Engineer: The target is UPF0251 protein H5T46_00065, from Archaea; the chain used may be only one domain of it. The binder is a small designed protein with three helices and one strand.

Target sequence: MPRRARRRIGCHPKCLMFKPRGIPGRELEHVVLKLQEIEAMRLVDLEGLTQEEAAEKMGVSRKTLWMDLKSGRRKVVDALVNGKAILIEGIDAP
Starting binder sequence: HSDAEIERQAARIFAQLVEADENGDDEPLQLEFEITSPAEWARFLKALARLFREYEKENGGKVSEAFKRLMDIVEVLLKLAERALAAQ

This is the structural model for those sequences.
């Protein structure tokens, strides 16, 4: 893929950050959820598709889908348990 | 924090999101709230998801694609939070 604008999947260029009060987001540890991670979790964890079905819908291999799913799930749990900000990819690249 | 306080925080955050969407504001939003536990995270997300769904219904399903994506993101986070906490 040529290095150009970031791919956006189902997301306007708005950023949504969930953070604990009283700590500026720039100073808080954060996880960055990529759009493909969100889509994988949406298809599997929200809509209940099998990983194979989700991979087909996303046009990726099952291995790629599994990696996106594993990565996204880990980031969300890490943020919730450890009080990290959750930044949604799609507006500004770090 | 009490359930009522978490509901008020969700309503405040939702109002900010609606205003930004209606004004076409593409600037990043930093949504600050007082949430002190993973269980409070799940309640906050549940309240927020309910507000998104009520808003979409009130508008006859005619909300921007960006707004629908935010709804999906919130619901994904909620589902994962509930599963992670229940697995404890």

Where does the binder sit?

Analyst: Every structure and every effect on binding here is a computed estimate, and none has been tested by experiment. In the model, the binder's strand, residues 29 to 34, pairs backbone to backbone with the target's strand from C15 to R21. That target strand mixes greasy residues (L16, F18) with basic ones (K19, R21). The binder's helix 3 lies over the target's I38, M41, R42, L46, V76 and I88, and W41 and F44 on helix 2 reach F18. The starting design is the current lead until something is predicted to beat it.

Engineer: First candidate: E32M on the strand, with D72V and A81L on helix 3. Is this binder predicted to be improved?

Analyst: It appears not; predicted binding worsens. E32 forms a salt bridge with the target's K19, and M32 keeps the contact without the charge. V72 still touches the target's R42, but it too has lost its negative charge. L81 gains contact with L80, and the modelled pose shifts. A likely reason is the loss of acids facing basic residues, though the substitutions aren't separated. The starting design remains the current lead.

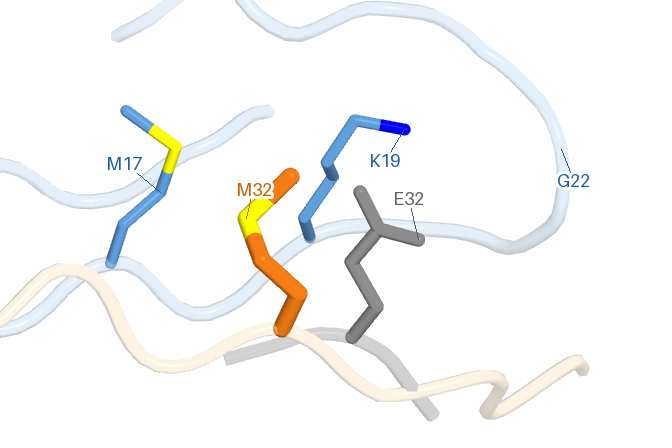
Close-up of E32M, with the old side chain in gray, the new one in orange and the target's M17, K19 and G22 in blue. Dashes in these pictures mark polar contacts in a single prediction; the text counts only contacts that most of the models share.

Engineer: Next, from the same lead: A20V on helix 1, L31I on the strand and L45F on helix 2. Does this combination weaken the predicted interaction?

Analyst: No, the interaction is expected to be essentially unaffected. L31 lies against the target's L16, and I31 keeps that contact, adds F18 and retains the backbone pairing with M17. F45 picks up F18, while position 20 touches nothing consistently before or after. Isoleucine is as greasy as leucine and similar in size, which may be why the swap is tolerated. A tie isn't carried forward.

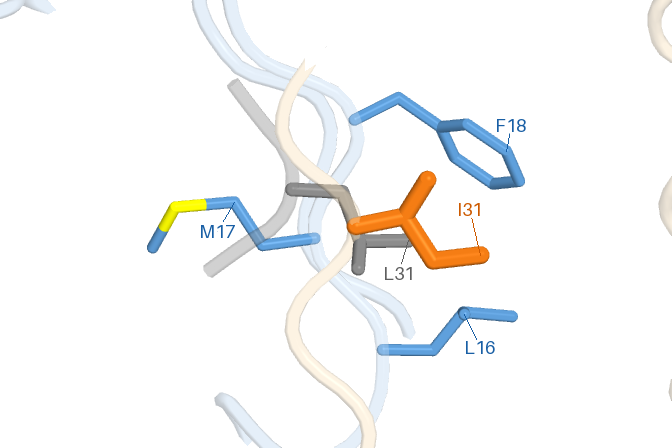
Close-up of L31I, with the target's L16, M17 and F18.

Engineer: Now F33Y on the strand, with R69L and L77Y on helix 3. Tell me whether this is predicted to affect how the binder binds.

Analyst: It seems to: binding is predicted to weaken, by a large margin. In the lead, F33 covers the target's F18 and K19, and L77 sits against F18 and V76. The candidate has no trustworthy modelled placement, so there are no new contacts to compare. Two added hydroxyls near greasy surface may contribute, but the blame can't be divided. The lead is unchanged.

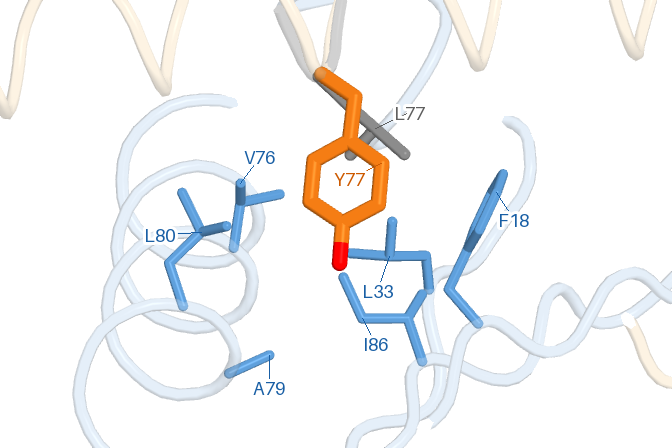
Close-up of L77Y, with the target's F18, L33, V76, A79, L80 and I86.

Engineer: The next candidate carries Q30S on the strand, plus E75A and V76T on helix 3. What is the expected outcome relative to the current lead?

Analyst: Likely improved. S30 has only light contact with the target's M17 and K19, where Q30 leaned on M17. A75 still meets L46, and T76 keeps M41 but gives up R42 and L46. Elsewhere, F33 gains P20 and a backbone hydrogen bond with K19, while E34 loses its salt bridge with R21. Removing a charge beside the greasy L46 may help, but the contacts don't settle which substitution matters. All three carry forward in the new lead.

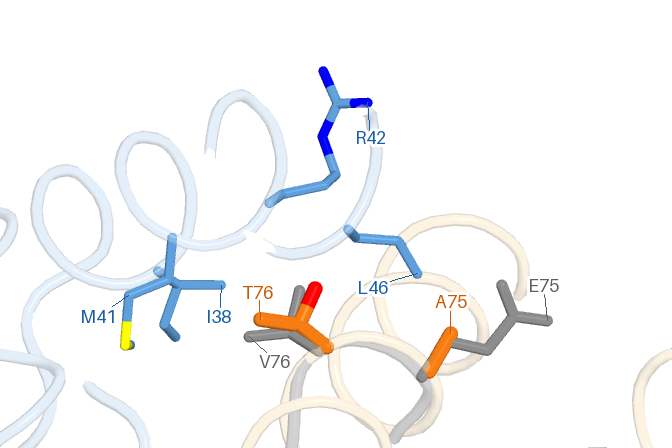
Close-up of V76T and E75A, with the target's I38, M41, R42 and L46.

Engineer: On that lead, E32Y on the strand and R83Y on helix 3. Weaker or stronger, by prediction?

Analyst: Weaker. E32 now touches both K19 and R21 of the target and holds a salt bridge with K19; Y32 touches only K19. R83 has a salt bridge with the target's D45, though it also sits near the like-charged R73. Y83 keeps contact with D45 but not the charge pairing. Losing both salt bridges is a plausible reason. The lead stays.

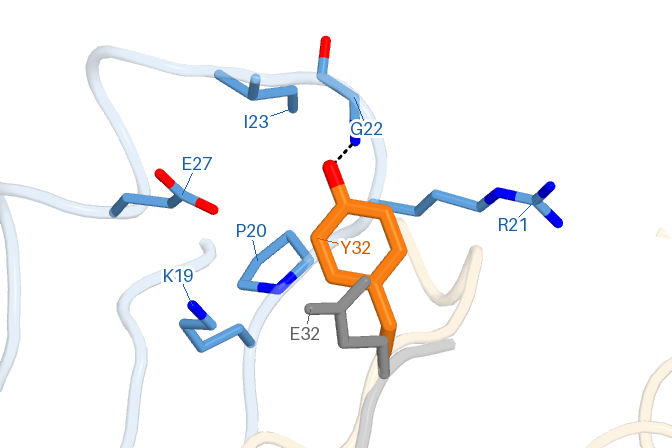
Close-up of E32Y, with the target's K19, P20, R21, G22, I23 and E27.

Engineer: Then A20E on helix 1 and L80W on helix 3. Does the prediction show an improvement?

Analyst: It appears not; predicted binding worsens greatly. L80 nestles among the target's M41, D45 and V76, while A20 only brushes K14. The model can't place this candidate reliably, so the new contacts are unknown. Tryptophan's bulk may be too much for the space leucine fills, but A20E changes at the same time. The lead is kept.

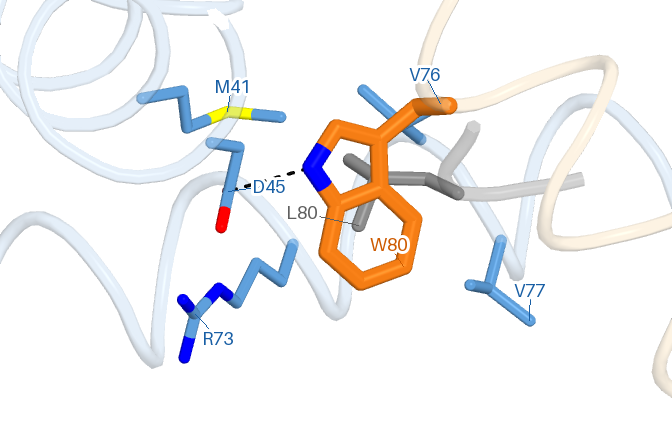
Close-up of L80W, with the target's M41, D45, R73, V76 and V77.

Engineer: Two phenylalanines next: L31F on the strand and A81F on helix 3. Does this pair weaken the modelled interaction?

Analyst: Yes, it is predicted to weaken it severely. L31 covers the target's L16 while its backbone pairs with M17 and K19; A81 has slight contact with L80. No dependable pose emerges for the pair. Both new side chains are bulkier, so crowding is a reasonable guess, at one site or both. Nothing carries forward.

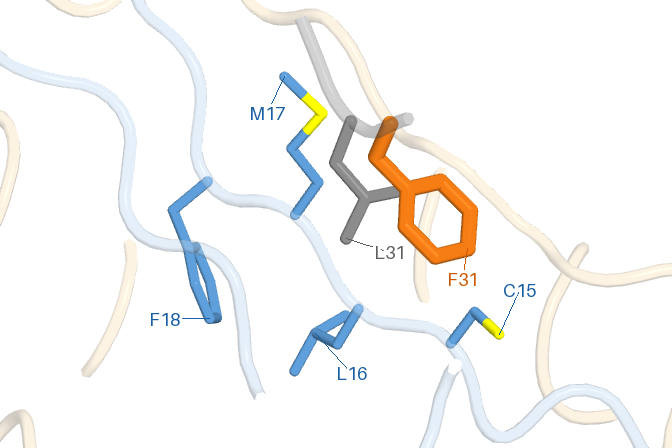
Close-up of L31F, with the target's C15, L16, M17 and F18.

Engineer: What about D26N in the loop before the strand, with A81E on helix 3? Is binding predicted to change?

Analyst: It seems to: binding is predicted to weaken markedly. D26 has no lasting target contact in the current lead, and A81 only grazes the target's L80. The candidate's placement is unreliable, so the contacts can't explain the drop. A new charge beside greasy L80 is one possible cause. The lead stands.

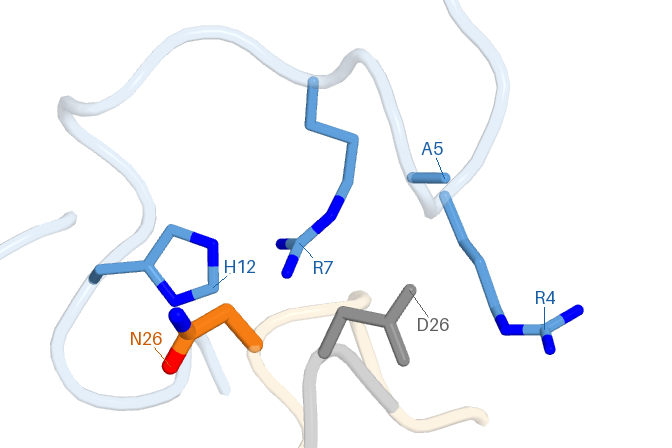
Close-up of D26N, laid onto the earlier design's pose, with the target's R4, A5, R7 and H12.

Engineer: Now L29V at the start of the strand and P38G on helix 2. What is the expected outcome against the current lead?

Analyst: Likely impaired. V29 pairs through its backbone with the target's C15 and M17, where L29 pairs only with M17, and it also touches L16. E34 regains contact with R21. Against that, G38 loses the light contact P38 has with L80 and V81. Glycine has no side chain to offer there, but that is a small loss, and the contacts don't really account for the result. The lead is unchanged.

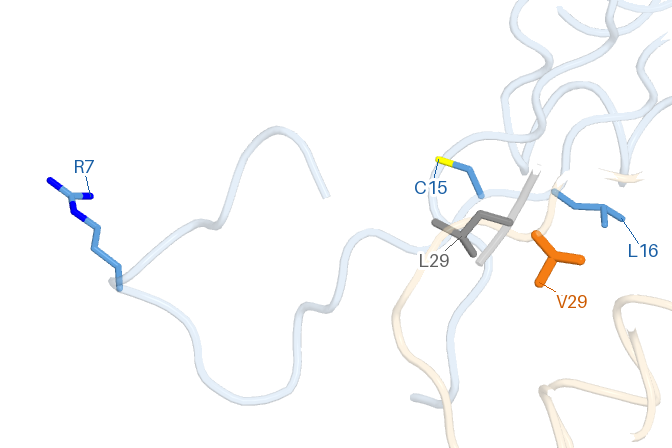
Close-up of L29V, with the target's R7, C15 and L16.

Engineer: F33Y returns, this time with P38A on helix 2. Weaker or stronger, by prediction?

Analyst: Weaker. Y33 still covers the target's F18, K19 and P20, but its backbone bonds only with R21, no longer with K19 as well. A38 makes firmer contact with L80, and P28 and E34 gain C15 and R21. Meanwhile W41 loses F18. The tyrosine's added polarity may suit this greasy patch less well, though P38A could share the blame. The lead remains.

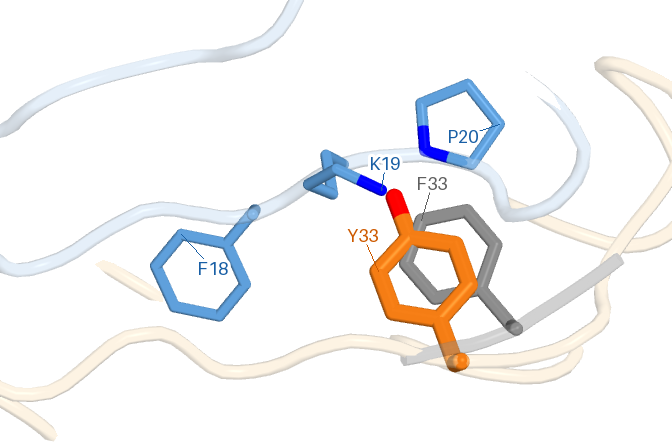
Close-up of F33Y, with the target's F18, K19 and P20.

Engineer: Next, A20L on helix 1, L31E on the strand and A66L on helix 3. Is this candidate predicted to be better?

Analyst: It appears not; predicted binding worsens by a wide margin. E31 loses the contact with the target's L16 and the backbone pairing with M17 and K19. L29 and F33 lose backbone bonds too, and the whole pose moves. L20 touches nothing consistently, and L66 only skims I91. A charged side chain is a poor match for greasy L16, which probably contributes. The lead stays.

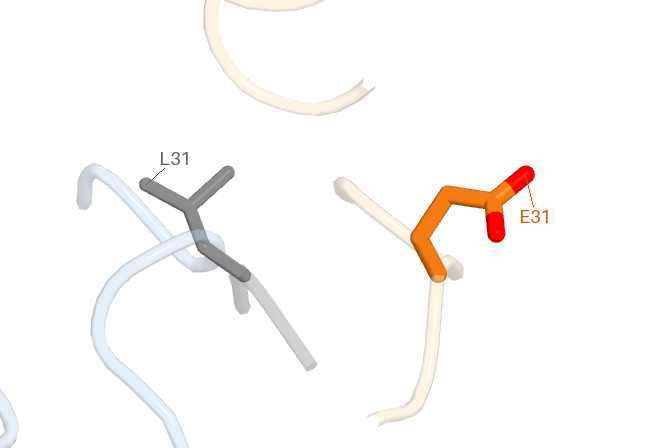
Close-up of L31E, with the old binder laid onto the new pose; no target residue is near enough to be drawn.

Engineer: Then L17I on helix 1, L29F on the strand and L77I on helix 3. Does this set weaken the predicted interaction?

Analyst: Yes, it is predicted to weaken it. F29 gains the target's L16 but loses the backbone bond with M17. I77 keeps F18 and drops V76, and I17 loses a faint contact with L16. F33 gives up K19 and P20, while E34 regains its salt bridge with R21. The larger ring at position 29 may disturb the strand pairing, but the effects aren't separated. No change to the lead.

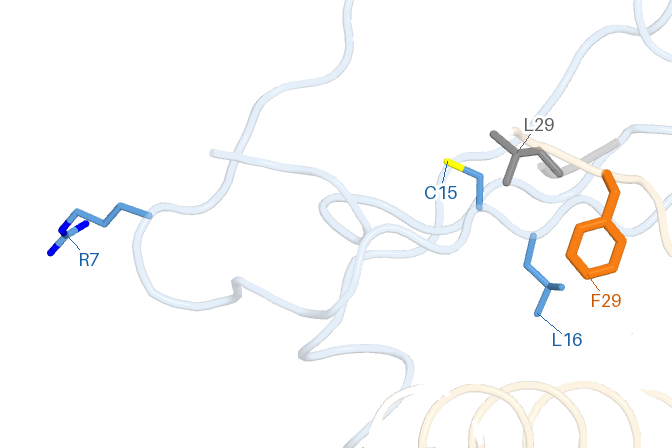
Close-up of L29F, with the target's R7, C15 and L16.

Engineer: Now F33L on the strand with L77M on helix 3. Does the model suggest any effect on binding?

Analyst: It seems to: binding is predicted to weaken. L33 holds the target's F18 and both backbone bonds, with K19 and R21, but its side chain no longer covers K19 or P20. M77 trades F18 and V76 for faint contact with I86 and I88. E34's regained salt bridge with R21 doesn't compensate. Leucine lacks phenylalanine's flat aromatic face, a likely part of the loss. The lead holds.

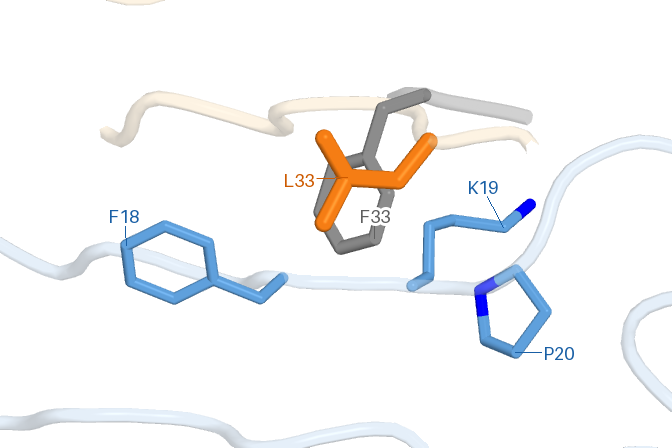
Close-up of F33L, with the target's F18, K19 and P20.

Engineer: Two more greasy swaps on helix 3: L77V and L80F. What is the expected outcome relative to the current lead?

Analyst: Likely impaired. V77 has only loose contact with its neighbors, including the target's F18 and V76. F80 keeps M41 and V76, adds R73 and V77, and loses D45. The pose shifts, and W41 comes away from F18 even as V74 reaches it. One side chain is now smaller and the other larger, so a poorer fit is plausible. The lead is kept.

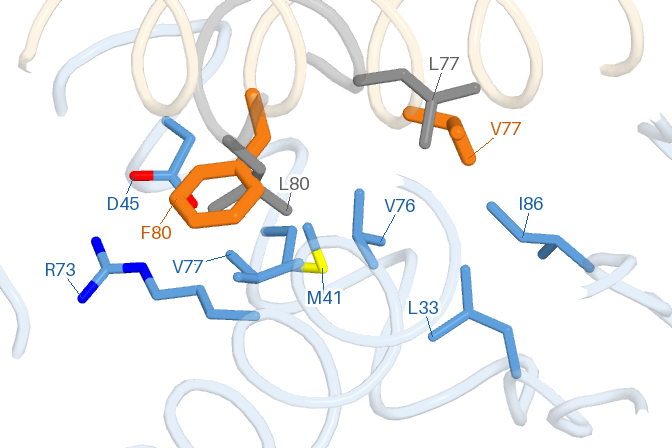
Close-up of L80F and L77V, with the target's L33, M41, D45, R73, V76, V77 and I86.

Engineer: On the strand, L31K and E32D together. Weaker or stronger, by prediction?

Analyst: Weaker, and by a lot. K31 loses the target's L16 and one of its backbone bonds, the one with K19. D32 keeps the salt bridge with K19 but no longer touches R21, and F33 loses K19 and P20. Lysine puts a positive charge where a greasy side chain was, near a basic stretch of target, which probably hurts. The lead stays.

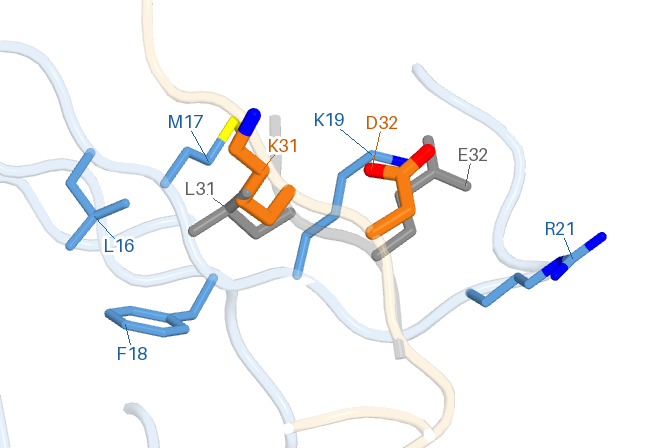
Close-up of L31K and E32D, with the target's L16, M17, F18, K19 and R21.

Engineer: E32D again, now with F44W on helix 2 and I73V on helix 3. Is an improvement predicted?

Analyst: It appears not; predicted binding worsens. D32 touches the target's K19 without a salt bridge this time. W44 loses F18, though L45 moves onto it, and V73 keeps both I38 and I88. The pose shifts as well. Aspartate's shorter reach and tryptophan's size are both plausible factors. Nothing is carried forward.

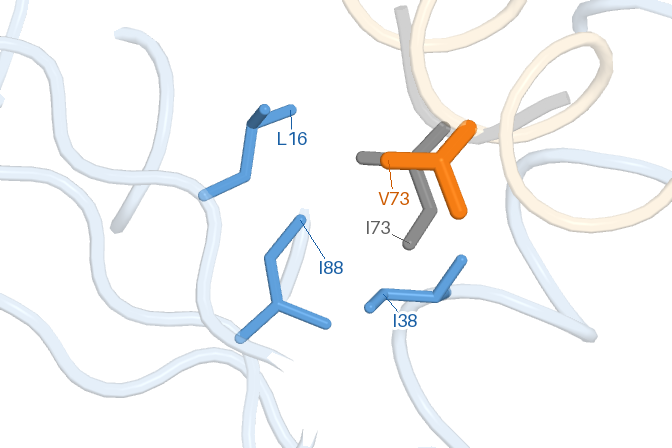
Close-up of I73V, with the target's L16, I38 and I88.

Engineer: What about A20V on helix 1 with E32P on the strand? Does that weaken the modelled interaction?

Analyst: Yes, it is predicted to weaken it severely. E32's salt bridge with the target's K19 can't survive, because proline carries no charge. Beyond that, the model offers no reliable placement to read. A20V was part of the earlier tie, so E32P is the stronger suspect, though not an isolated one. The lead remains.

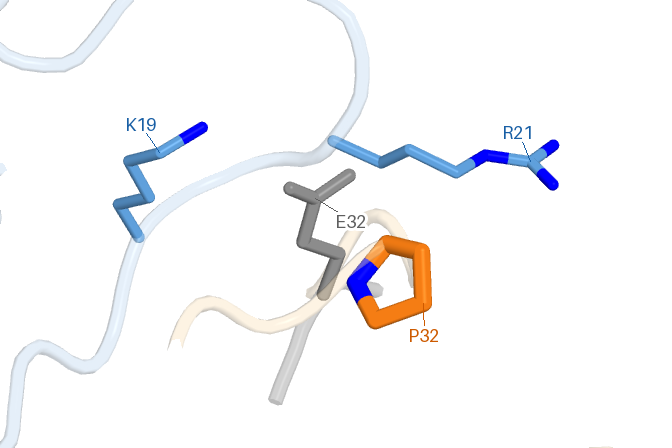
Close-up of E32P, with the target's K19 and R21.

Engineer: Now P38Q on helix 2, with R69K and I73A on helix 3. Is this predicted to affect binding?

Analyst: It seems to: binding is predicted to weaken greatly. I73 fills the space by the target's I38 and I88, R69 touches I91, and P38 lightly meets L80 and V81. The new placement can't be trusted. Alanine is much smaller than isoleucine, so a gap beside I38 and I88 is a fair guess, with the other two changes unresolved. The lead is unchanged.

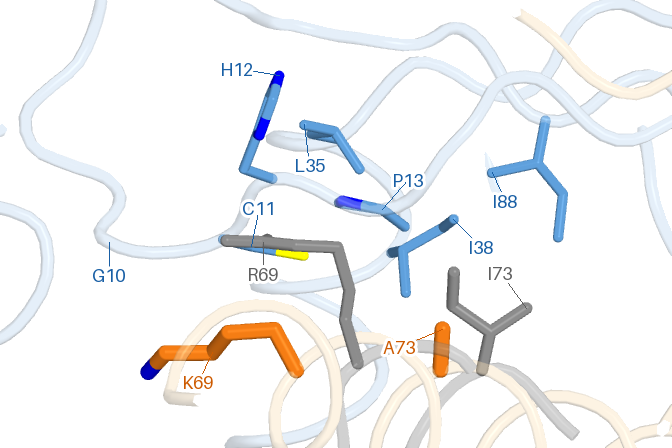
Close-up of R69K and I73A, with the target's G10, C11, H12, P13, L35, I38 and I88.

Engineer: Next, S30V on the strand and A66R on helix 3. What is the expected outcome relative to the current lead?

Analyst: Likely improved. V30 makes firm contact with the target's K19, where S30 has only a light touch. R66 forms a salt bridge with D92, a residue A66 doesn't reach. I35 also gains P20 and a backbone bond with R21, and P38 settles against L80. The new opposite-charge pair is a likely contributor, but S30V arrives with it. Both carry forward.

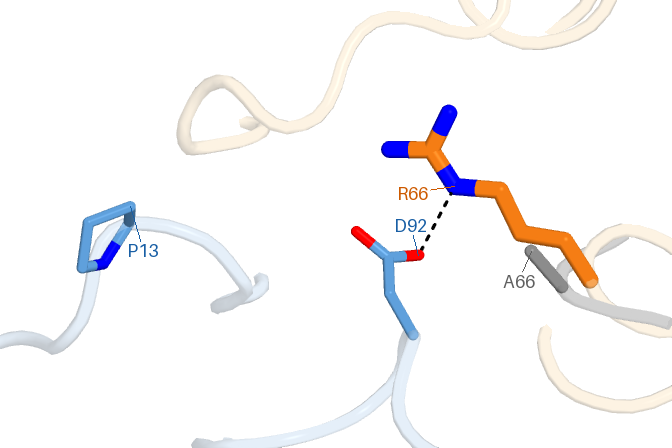
Close-up of A66R, with the target's P13 and D92.

Engineer: Where does that leave the design?

Analyst: This last candidate is the overall best, predicted to bind far better than the starting design. It differs by Q30V, A66R, E75A and V76T.

Final binder sequence: HSDAEIERQAARIFAQLVEADENGDDEPLVLEFEITSPAEWARFLKALARLFREYEKENGGKVSERFKRLMDIVATLLKLAERALAAQ

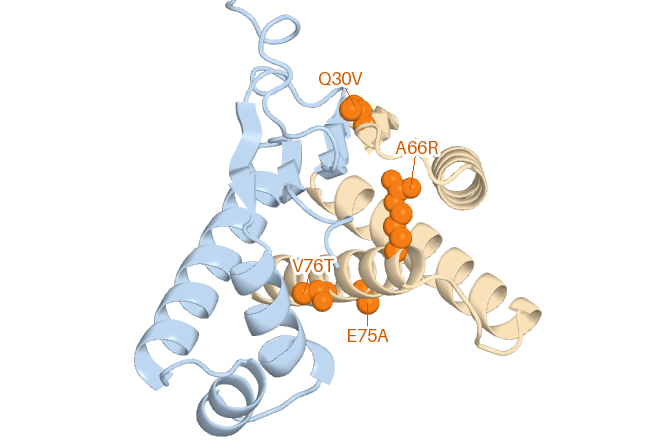
The whole final complex, with the target in pale blue, the binder in pale orange and the side chains that differ from the start as orange spheres.

Engineer: So what does this target want from a binder?

Analyst: The predictions favor a strand that pairs with the target's C15 to R21 and matches its character residue by residue. Position 31 wants a mid-sized aliphatic side chain against L16: isoleucine holds level, while phenylalanine, glutamate and lysine all appear in candidates predicted to be much weaker. Position 32 wants glutamate facing K19 and R21; methionine, tyrosine, proline and even aspartate accompany predicted losses. Position 33 favors phenylalanine over F18, K19 and P20, since tyrosine and leucine both coincide with a predicted loss of binding. Position 30 is more forgiving, with serine and then valine both in candidates predicted to improve.

Engineer: And the helices?

Analyst: On helix 3, the predictions favor keeping leucine at 77 and 80 and isoleucine at 73, where every replacement tried comes with a predicted loss. Keep position 81 small: leucine, phenylalanine and glutamate all sit in candidates predicted to be weaker. Alanine at 75 and threonine at 76 are favored as a set, and arginine at 66 is favored for its reach to D92. Acid at 72 near R42 and arginine at 83 near D45 look worth keeping, on thinner evidence. On helix 2, W41 covers F18 and L80 in the final design, and proline at 38 is the safer choice.

Engineer: What should be avoided?

Analyst: The predictions disfavor charge against L16, lost acids opposite K19 and R21, and oversized side chains where leucine or alanine already fits. Most of these substitutions were tried in combination, so each lesson is a lean, not a proof.